Asp165 stands out at this site. It is the only charged side chain on the helical part of a surface otherwise made of small residues: Ala168, Thr169, Thr171, Ser172, Ala173, Ala175, Val176, Thr177 and Ser178. Beside the helix runs a strand, Val155 to Ser158, with loop residues Pro150, Glu152, Thr153, Val154, Glu160 and Gly179 around the edges. All of these belong to the target, a gluconokinase from the Terrabacteria group, an enzyme that phosphorylates gluconate. The sequence used here may be one domain of it.

Target sequence: MTDHDVLPPVLVMGVSGSGKSTIGQALADALAEQGQPSTFVDADDLHPGANKEKMRQGTPLTDEDRWPWLDACAARIAEVQASGHRCVMANSALKRAYRDRLRSAAPDLVIAFLDGSHDLIAERQAHRHHEYMPSSLLDSQFATLERPQPDETVVAVSIEGSVDDTVATITSALAVTSG

The binder is a minibinder of 94 residues. Its helix 2 and strands 4 and 5 face the site. Asn50, Arg54, Arg58 and Leu61 line up along the helix, Leu73 to Lys78 lie on strand 4, and Gln84, Phe86 and Tyr89 on strand 5.

Starting binder sequence: SHVAEFVRRGRVRYRDRVRGTDVVVTLRREPTDDPDIFKVTLQVDGFRTNDVLRDIGRVILRDLRRLGFRPTLSGAKKLSSTSQQFSLYVTRLR

Computed backbone of the complex, before any changes:
Amino acid sequence: MTDHDVLPPVLVMGVSGSGKSTIGQALADALAEQGQPSTFVDADDLHPGANKEKMRQGTPLTDEDRWPWLDACAARIAEVQASGHRCVMANSALKRAYRDRLRSAAPDLVIAFLDGSHDLIAERQAHRHHEYMPSSLLDSQFATLERPQPDETVVAVSIEGSVDDTVATITSALAVTSG
Amino acid sequence: SHVAEFVRRGRVRYRDRVRGTDVVVTLRREPTDDPDIFKVTLQVDGFRTNDVLRDIGRVILRDLRRLGFRPTLSGAKKLSSTSQQFSLYVTRLR
């Protein structure tokens, strides 16, 4: 138990369209209101330019494209934690190998998986986005998703409720595990 | 304790008073493919703050550990403004 300690960093993971950035920012704000200075980081901002161009063109990234990016994510988590802020990072982290790489560098990382069905996320995209996202992209995201297993320390959080409900659920889960 | 009763019966439902709040706590377990691992649902009804949820959750996890289990939080779902469900994997230690 540390006096002004920075609590473990939090990864908000899930498929594209699950609300990672919106929920991640709202979570960082909620933690700060509770007296835990916090910084939201969107992992997509950490991609090198070549990766960003592939994503803009709709070209899938390879694992080779992702390793330097995941290392940059881990470095940013460490940088934020060293500054005295709790890092809240949005990162799809769809494969176990990606989660393992992040945990290797941040062993106390807490992962909240935004758990929503394909239909729920597709419905929300149809109502909320100004720009069309093809259903084939969402299908690809779910096909890539390696759901967390019992031997992983990942808390699946239902997104059936509002953003506020989801954030409250994440903060309650963090509070139960921080003892 | 209520957790000891839960371990024996596979289910328990009881009232508790935590931080001046009356709540109802329900525990249920289901088997998994691994005979040493159970899925456990913890439901808390009537809470008002995350502090109440925290205290109840921590006591239950502590009591499970004292009885020779390793609980791992695996899920959380808000059912209403005063009702929440947690999912655990609970591993029997040898």
């Amino acid at each position: 138990m540390t006096d002004h300690d920075v609590l473990p960093p939090v990864l908000v993971m899930g498929v594209s369209g699950s609300g990672k950035s919106t929920i991640g920012q709202a979570l960082a704000d909620a933690l700060a209101e509770q007296g835990q200075p916090s910084t939201f980081v969107d992992a997509d901002d950490l991609h090198p330019g070549a990766n960003k161009e592939k994503m803009r063109q709709g070209t899938p990234l390879t694992d080779e494209d992702r390793w330097p990016w995941l290392d940059a994510c881990a470095a940013r988590i460490a940088e934020v934690q060293a500054s005295g802020h709790r890092c809240v990072m949005a990162n799809s982290a769809l494969k176990r190998a990606y989660r393992d790489r992040l945990r290797s560098a941040a062993p106390d990382l807490v992962i909240a998986f935004l758990d929503g069905s394909h239909d729920l996320i597709a419905e929300r995209q149809a109502h909320r986005h100004h720009e069309y996202m093809p259903s084939s992209l969402l299908d690809s995201q779910f096909a890539t998703l390696e759901r967390p297993q019992p031997d992983e320390t990942v808390v699946a959080v239902s997104i059936e409720g509002s953003v506020d409900d989801t954030v409250a659920t994440i903060t309650s889960a963090l509070a139960v595990t921080s003892g | 304790s209520h957790v000891a009763e839960f371990v024996r019966r596979g289910r328990v439902r009881y009232r508790d008073r935590v931080r001046g709040t009356d709540v109802v706590v329900t525990l249920r377990r289901e088997p998994t493919d691994d005979p040493d691992i159970f899925k456990v649902t913890l439901q808390v009804d009537g809470f008002r703050t995350n502090d109440v949820l925290r205290d109840i959750g921590r006591v239950i996890l502590r009591d499970l550990r004292r009885l020779g289990f390793r609980p791992t939080l695996s899920g959380a779902k808000k059912l209403s403004s005063t009702s929440q469900q947690f999912s655990l994997y609970v591993t029997r230690l040898r």

Structures and outcomes alike are computed here, not measured, so experiments could disagree with any of them. Each mutant is compared with the baseline, the best design so far.

Mutant 1: Leu64Phe

Leu64Phe, binder against the target: a predicted improvement on the baseline, so the edit is carried forward. Position 64 is on binder helix 2, and neither the old leucine nor the new phenylalanine holds a steady contact with the target. Phenylalanine is larger and aromatic, but the interface contacts do not show why that helps. Any benefit is presumably indirect.

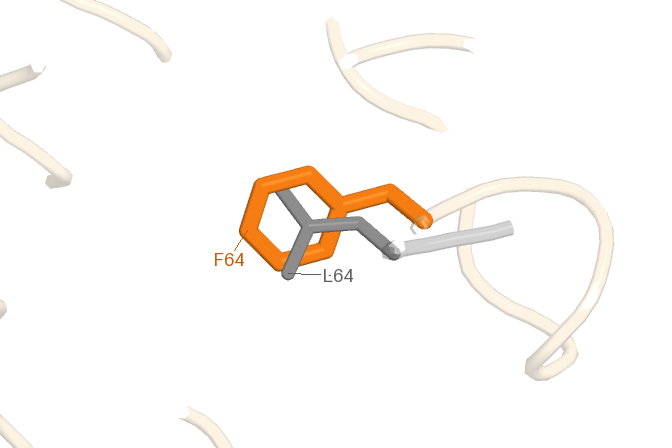
Close-up of Leu64Phe, with the old side chain in gray and the new one in orange; no target residue (these would be blue) is close enough to be drawn. Dashes in these pictures mark polar contacts in a single prediction; a bond that most other predictions lack is treated as absent in the text.

Mutant 2: Arg66Ala

In this binder, Arg66Ala is not predicted to alter binding appreciably, and the baseline stays as it is. Arg66 sits near the end of helix 2 and has no steady partner on the target. Alanine removes both the length and the positive charge and has no partner either. The likely reason for the flat result is simply that this side chain does no work at the interface.

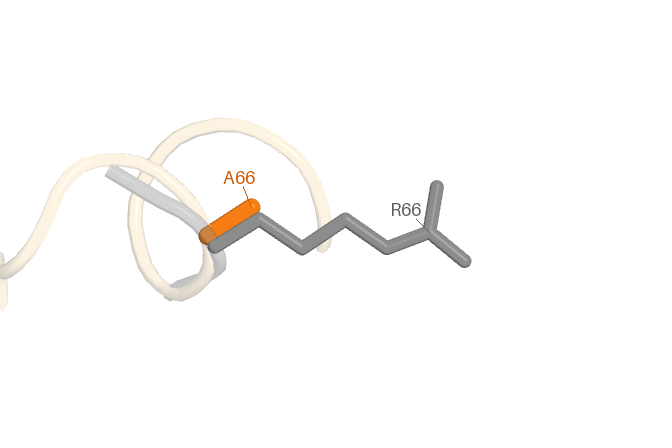
Close-up of Arg66Ala; no target residue is close enough to be drawn.

Mutant 3: Leu61Tyr

Benchmarked against the baseline, the Leu61Tyr mutant ranks lower for predicted binding and is dropped. Leu61, on helix 2, rests against the target's Val176. Tyrosine only grazes Val176 and Thr177. Its neighbors shift too: binder Asn50 trades a hydrogen bond to the backbone of Ala168 for one to Ser172, and its packing moves from Ser172 to Ala175. Arg54 gains a hydrogen bond to Ser178, while Arg58 loses its bond to the backbone of Ala175. One plausible reason for the drop is that tyrosine brings a polar hydroxyl to a greasy spot without finding it a hydrogen bond.

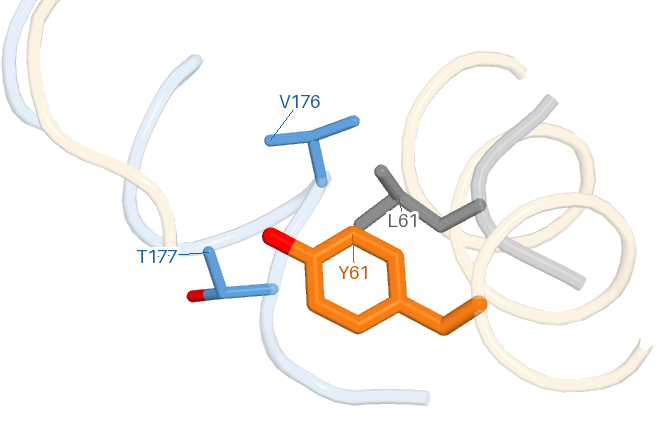
Close-up of Leu61Tyr with target residues Val176 and Thr177.

Mutant 4: Ile37Arg

If I had to sum up Ile37Arg in a word, it'd be neutral, as far as the prediction goes; the baseline stands. Ile37 is on binder strand 3 and has no steady contact with the target. Arginine is long enough to reach the target's Pro150 and lie against it. Proline offers no charge to pair with, which may be why the new contact adds so little.

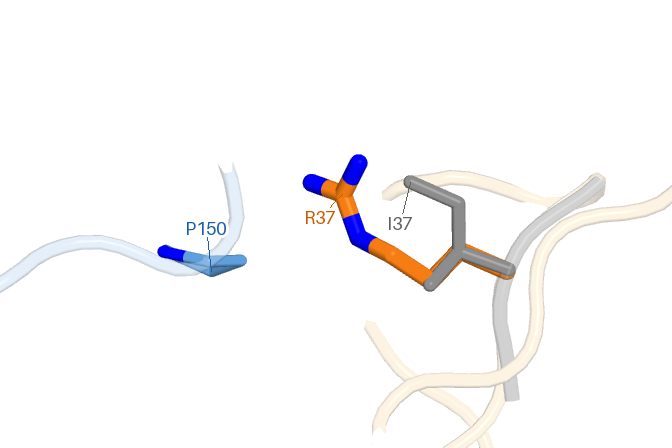
Close-up of Ile37Arg with target residue Pro150.

Mutant 5: Arg58Leu

Arg58Leu, binder against the target: a predicted regression from the baseline, and the edit is not kept. In the baseline, Arg58 on helix 2 hydrogen-bonds to Ser178 and to the backbone of Ala175, and also lies against Val176 and Gly179. Leucine keeps the contacts with Val176 and Gly179 but can make neither hydrogen bond. Binder Leu73 picks up Val176 as well, which does not rescue the mutant. The lost polar contacts are the likely cost.

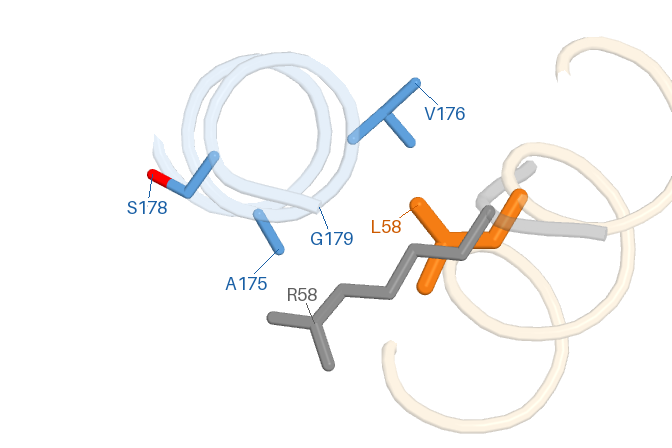
Close-up of Arg58Leu with target residues Ala175, Val176, Ser178 and Gly179.

Mutant 6: Ala76Glu

In this binder, Ala76Glu is predicted to reduce binding by a large margin, and the baseline is unchanged. Ala76 is on strand 4, where its backbone hydrogen-bonds to the backbones of the target's Ala156 and Ser158, joining strand to strand. With glutamate in place, the model no longer settles on a trustworthy arrangement of the complex, so no new contacts can be described. A likely reason is that a large, charged side chain does not fit where a small, neutral one sat.

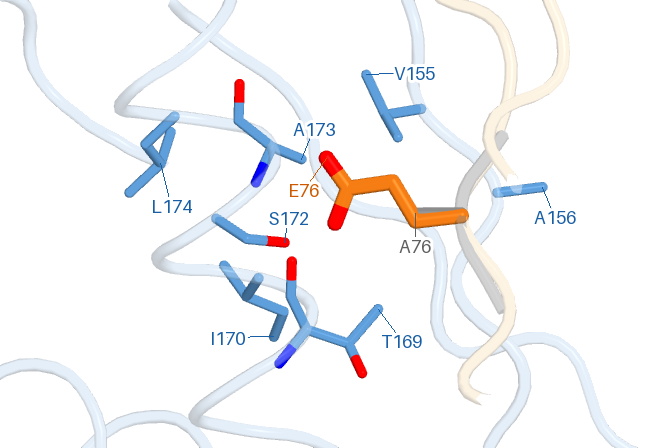
Close-up of Ala76Glu, laid onto the earlier design's pose, with target residues Val155, Ala156, Thr169, Ile170, Ser172, Ala173 and Leu174.

Mutant 7: Arg58Thr

Benchmarked against the baseline, the Arg58Thr mutant ranks far lower for predicted binding and is set aside. This is the arginine already tried as leucine. Threonine is polar but short, and it keeps only the contact with Gly179. Gone are the hydrogen bonds to Ser178 and the backbone of Ala175, along with the packing against Val176. Elsewhere, binder Asn50 loses its bond to the backbone of Ala168, and Leu61 comes away from Val176. Threonine is probably too small to replace arginine's reach.

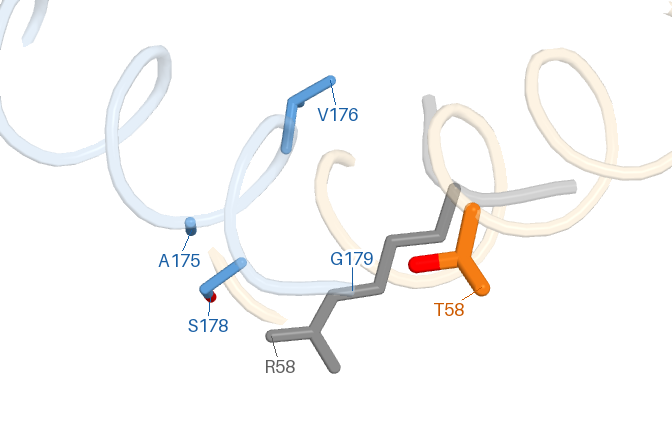
Close-up of Arg58Thr with target residues Ala175, Val176, Ser178 and Gly179.

Mutant 8: Leu53Ile

If I had to sum up Leu53Ile in a word, it'd be worse, and by a wide predicted margin; the baseline holds. Leu53, on helix 2, makes only slight contact with the target's Ser172 and Val176, and isoleucine makes the same slight contact. The one listed loss is at binder Asn50, which gives up its hydrogen bond to the backbone of Ala168. The two side chains match in size and greasiness, so the contacts do not account for so large a drop.

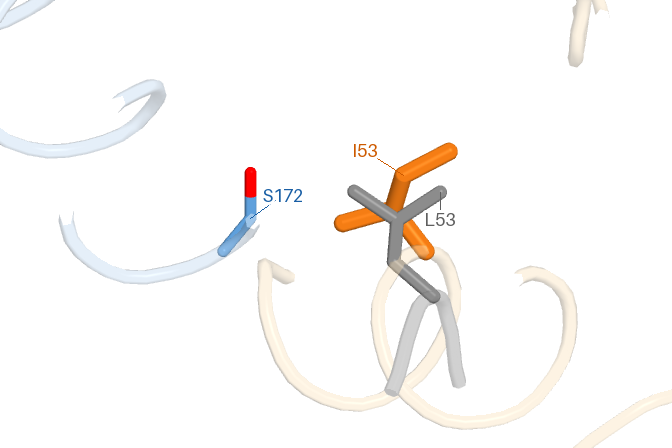
Close-up of Leu53Ile with target residue Ser172.

Mutant 9: Leu61Lys

Leu61Lys, binder against the target: no real change from the baseline is predicted, and the edit is not carried on. Lysine gives up leucine's packing on Val176, but its side chain hydrogen-bonds to the backbones of Val176 and Gly179 and lies against Gly179. Around it, binder Lys78 forms a salt bridge with Asp165, Leu73 reaches Val176, and Asn50 bonds to Ser172 instead of the backbone of Ala168. Arg58 loses its bond to the backbone of Ala175 and its packing on Val176. Polar gains and greasy losses may roughly cancel.

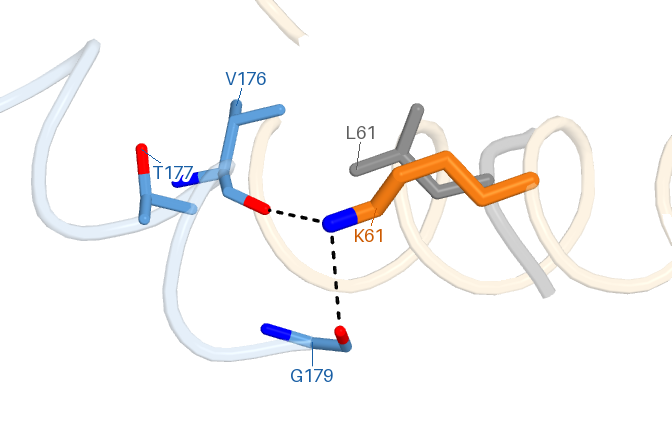
Close-up of Leu61Lys with target residues Val176, Thr177 and Gly179.

Mutant 10: Leu73Met

In this binder, Leu73Met leaves predicted binding about where it was, and the baseline remains. Leu73, on strand 4, nestles against the target's Val155, Ala173 and Thr177. Methionine keeps all three and adds Val176. Both side chains are nonpolar and similar in size, which probably explains why the swap matters so little.

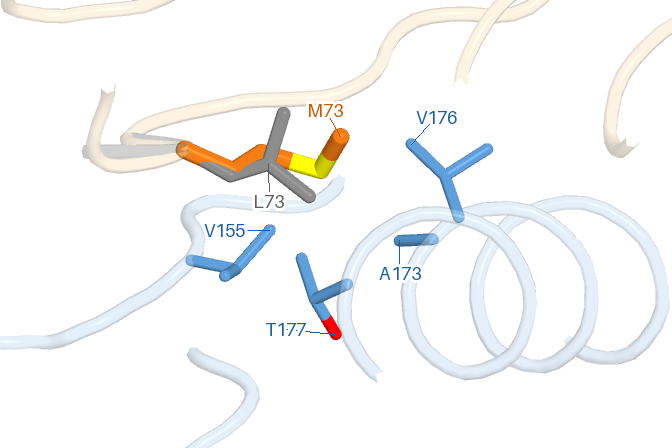
Close-up of Leu73Met with target residues Val155, Ala173, Val176 and Thr177.

Mutant 11: Leu61Phe

Benchmarked against the baseline, the Leu61Phe mutant ranks higher for predicted binding and becomes the new baseline, alongside Phe64. Phenylalanine touches Val176 and Thr177 only lightly, where leucine sat firmly on Val176. The surrounding changes are the same as with tyrosine: Asn50 turns to Ser172 and Ala175, Arg54 bonds to Ser178, and Arg58 drops the backbone of Ala175. Since the listed contacts match, they cannot explain why the two aromatics part ways. The hydroxyl is the only chemical difference, so a purely nonpolar ring seems to suit this spot better.

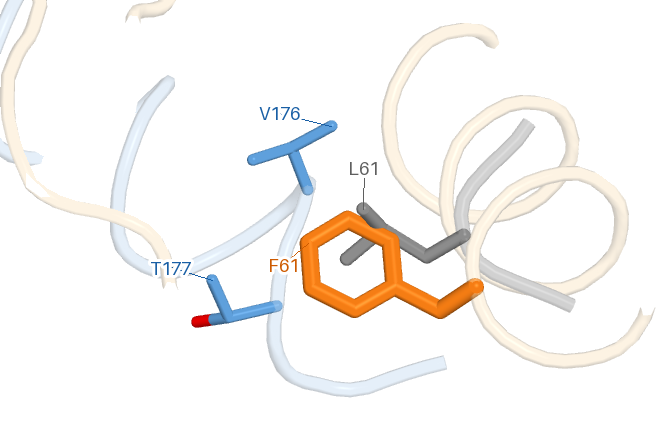
Close-up of Leu61Phe with target residues Val176 and Thr177.

Mutant 12: Gln84Met

If I had to sum up Gln84Met in a word, it'd be better, by prediction, and the edit joins the baseline. Gln84, on strand 5, lies against the target's Ser172. Methionine keeps that contact and adds Thr169, while binder Asn50 now rests on Ser172 too. Methionine is about as long as glutamine but nonpolar, so it probably gives up less in leaving water to pack here.

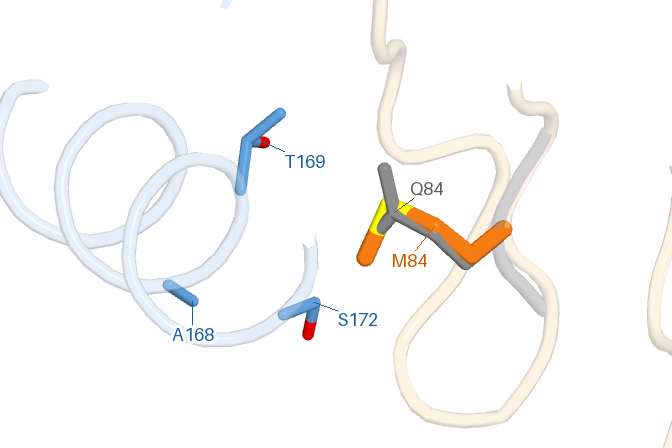
Close-up of Gln84Met with target residues Ala168, Thr169 and Ser172.

Mutant 13: Asn50Tyr

Asn50Tyr, binder against the target: no clear change from the baseline is predicted, so asparagine stays. Asn50, on helix 2, hydrogen-bonds to Thr171 and Ser172 and packs against Ser172 and Ala175. Tyrosine makes no hydrogen bond, but its larger ring covers Gln34, Thr171 and Ser172 of the target. Binder Arg54 loses its contact with Ala175. Wider packing may offset the missing hydrogen bonds.

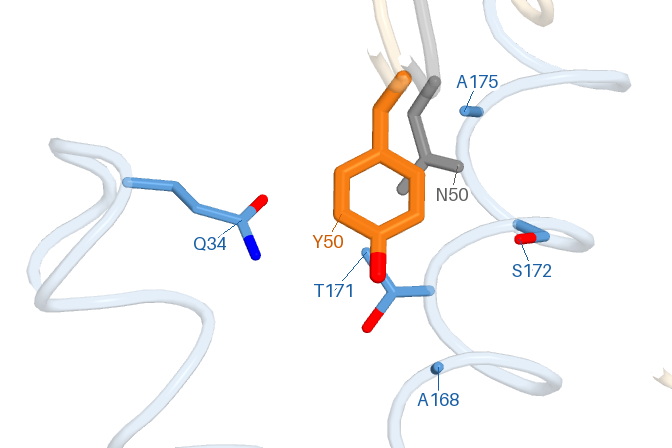
Close-up of Asn50Tyr with target residues Gln34, Ala168, Thr171, Ser172 and Ala175.

Mutant 14: Phe86Tyr

In this binder, Phe86Tyr is predicted to reduce binding sharply, and the baseline stays. Phe86, on strand 5, presses against the target's Ser172 and Val176; tyrosine keeps only Val176. Nearby, binder Asn50 loses Ala175, Leu53 loses Ser172, and Phe61 swaps Thr177 for Val176. The ring is retained, so the added polar hydroxyl is the likely source of trouble.

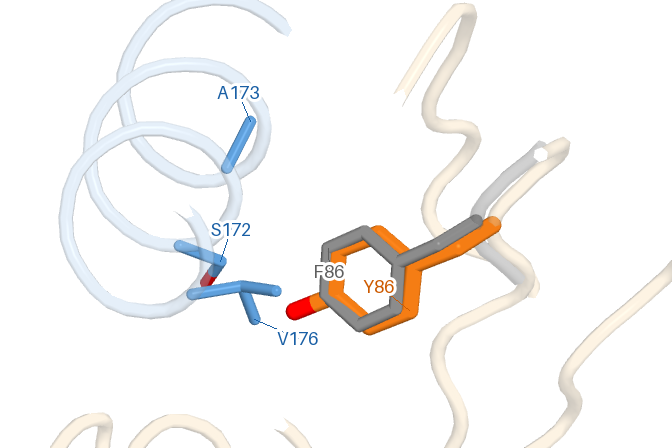
Close-up of Phe86Tyr with target residues Ser172, Ala173 and Val176.

Mutant 15: Arg58His

Benchmarked against the baseline, the Arg58His mutant ranks about equal for predicted binding, and arginine is kept. In this baseline Arg58 only lies against Gly179, its earlier hydrogen bonds no longer present. Histidine keeps that contact and adds a hydrogen bond to the backbone of Gly179. It is shorter than arginine but still polar, which may be enough here.

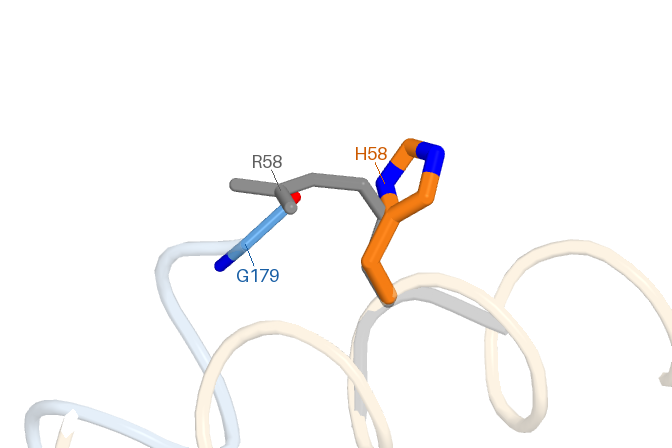
Close-up of Arg58His with target residue Gly179.

The final design

The best design is the baseline after Gln84Met, carrying Leu61Phe/Leu64Phe/Gln84Met. It is predicted to bind far better than the starting binder, and its modelled interface is a confident one.

Final binder sequence: SHVAEFVRRGRVRYRDRVRGTDVVVTLRREPTDDPDIFKVTLQVDGFRTNDVLRDIGRVIFRDFRRLGFRPTLSGAKKLSSTSMQFSLYVTRLR

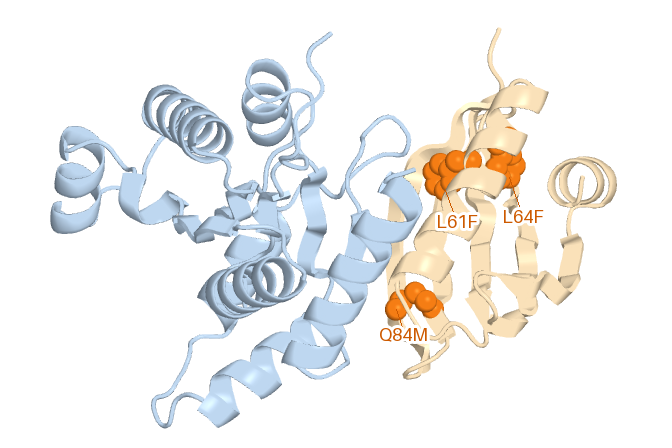
The whole final complex, target in pale blue and binder in pale orange, with the side chains that differ from the start shown as orange spheres.

What this target wants from a binder

The predictions favor a nonpolar core over the target's small helix residues. Position 86 calls for phenylalanine, and tyrosine is best avoided. Position 61 does best with phenylalanine; leucine and lysine are level with each other behind it, and tyrosine falls lower. Methionine at 84 beats glutamine against Thr169 and Ser172, while 73 accepts leucine or methionine. Leucine should stay at 53, though the contacts do not say why.

Around that core, polar reach helps. Position 58 favors arginine, with histidine an equal in the later baseline; leucine and threonine both cost binding. Position 50 takes asparagine or tyrosine. Lys78, never varied, pairs with Asp165 in the final model, a sensible match of charges.

On strand 4, Ala76 should stay small, since its backbone pairs with Ala156 and glutamate there is predicted to be very costly. Away from the contacts, positions 37 and 66 matter little, yet Leu64Phe helps for reasons the interface does not reveal.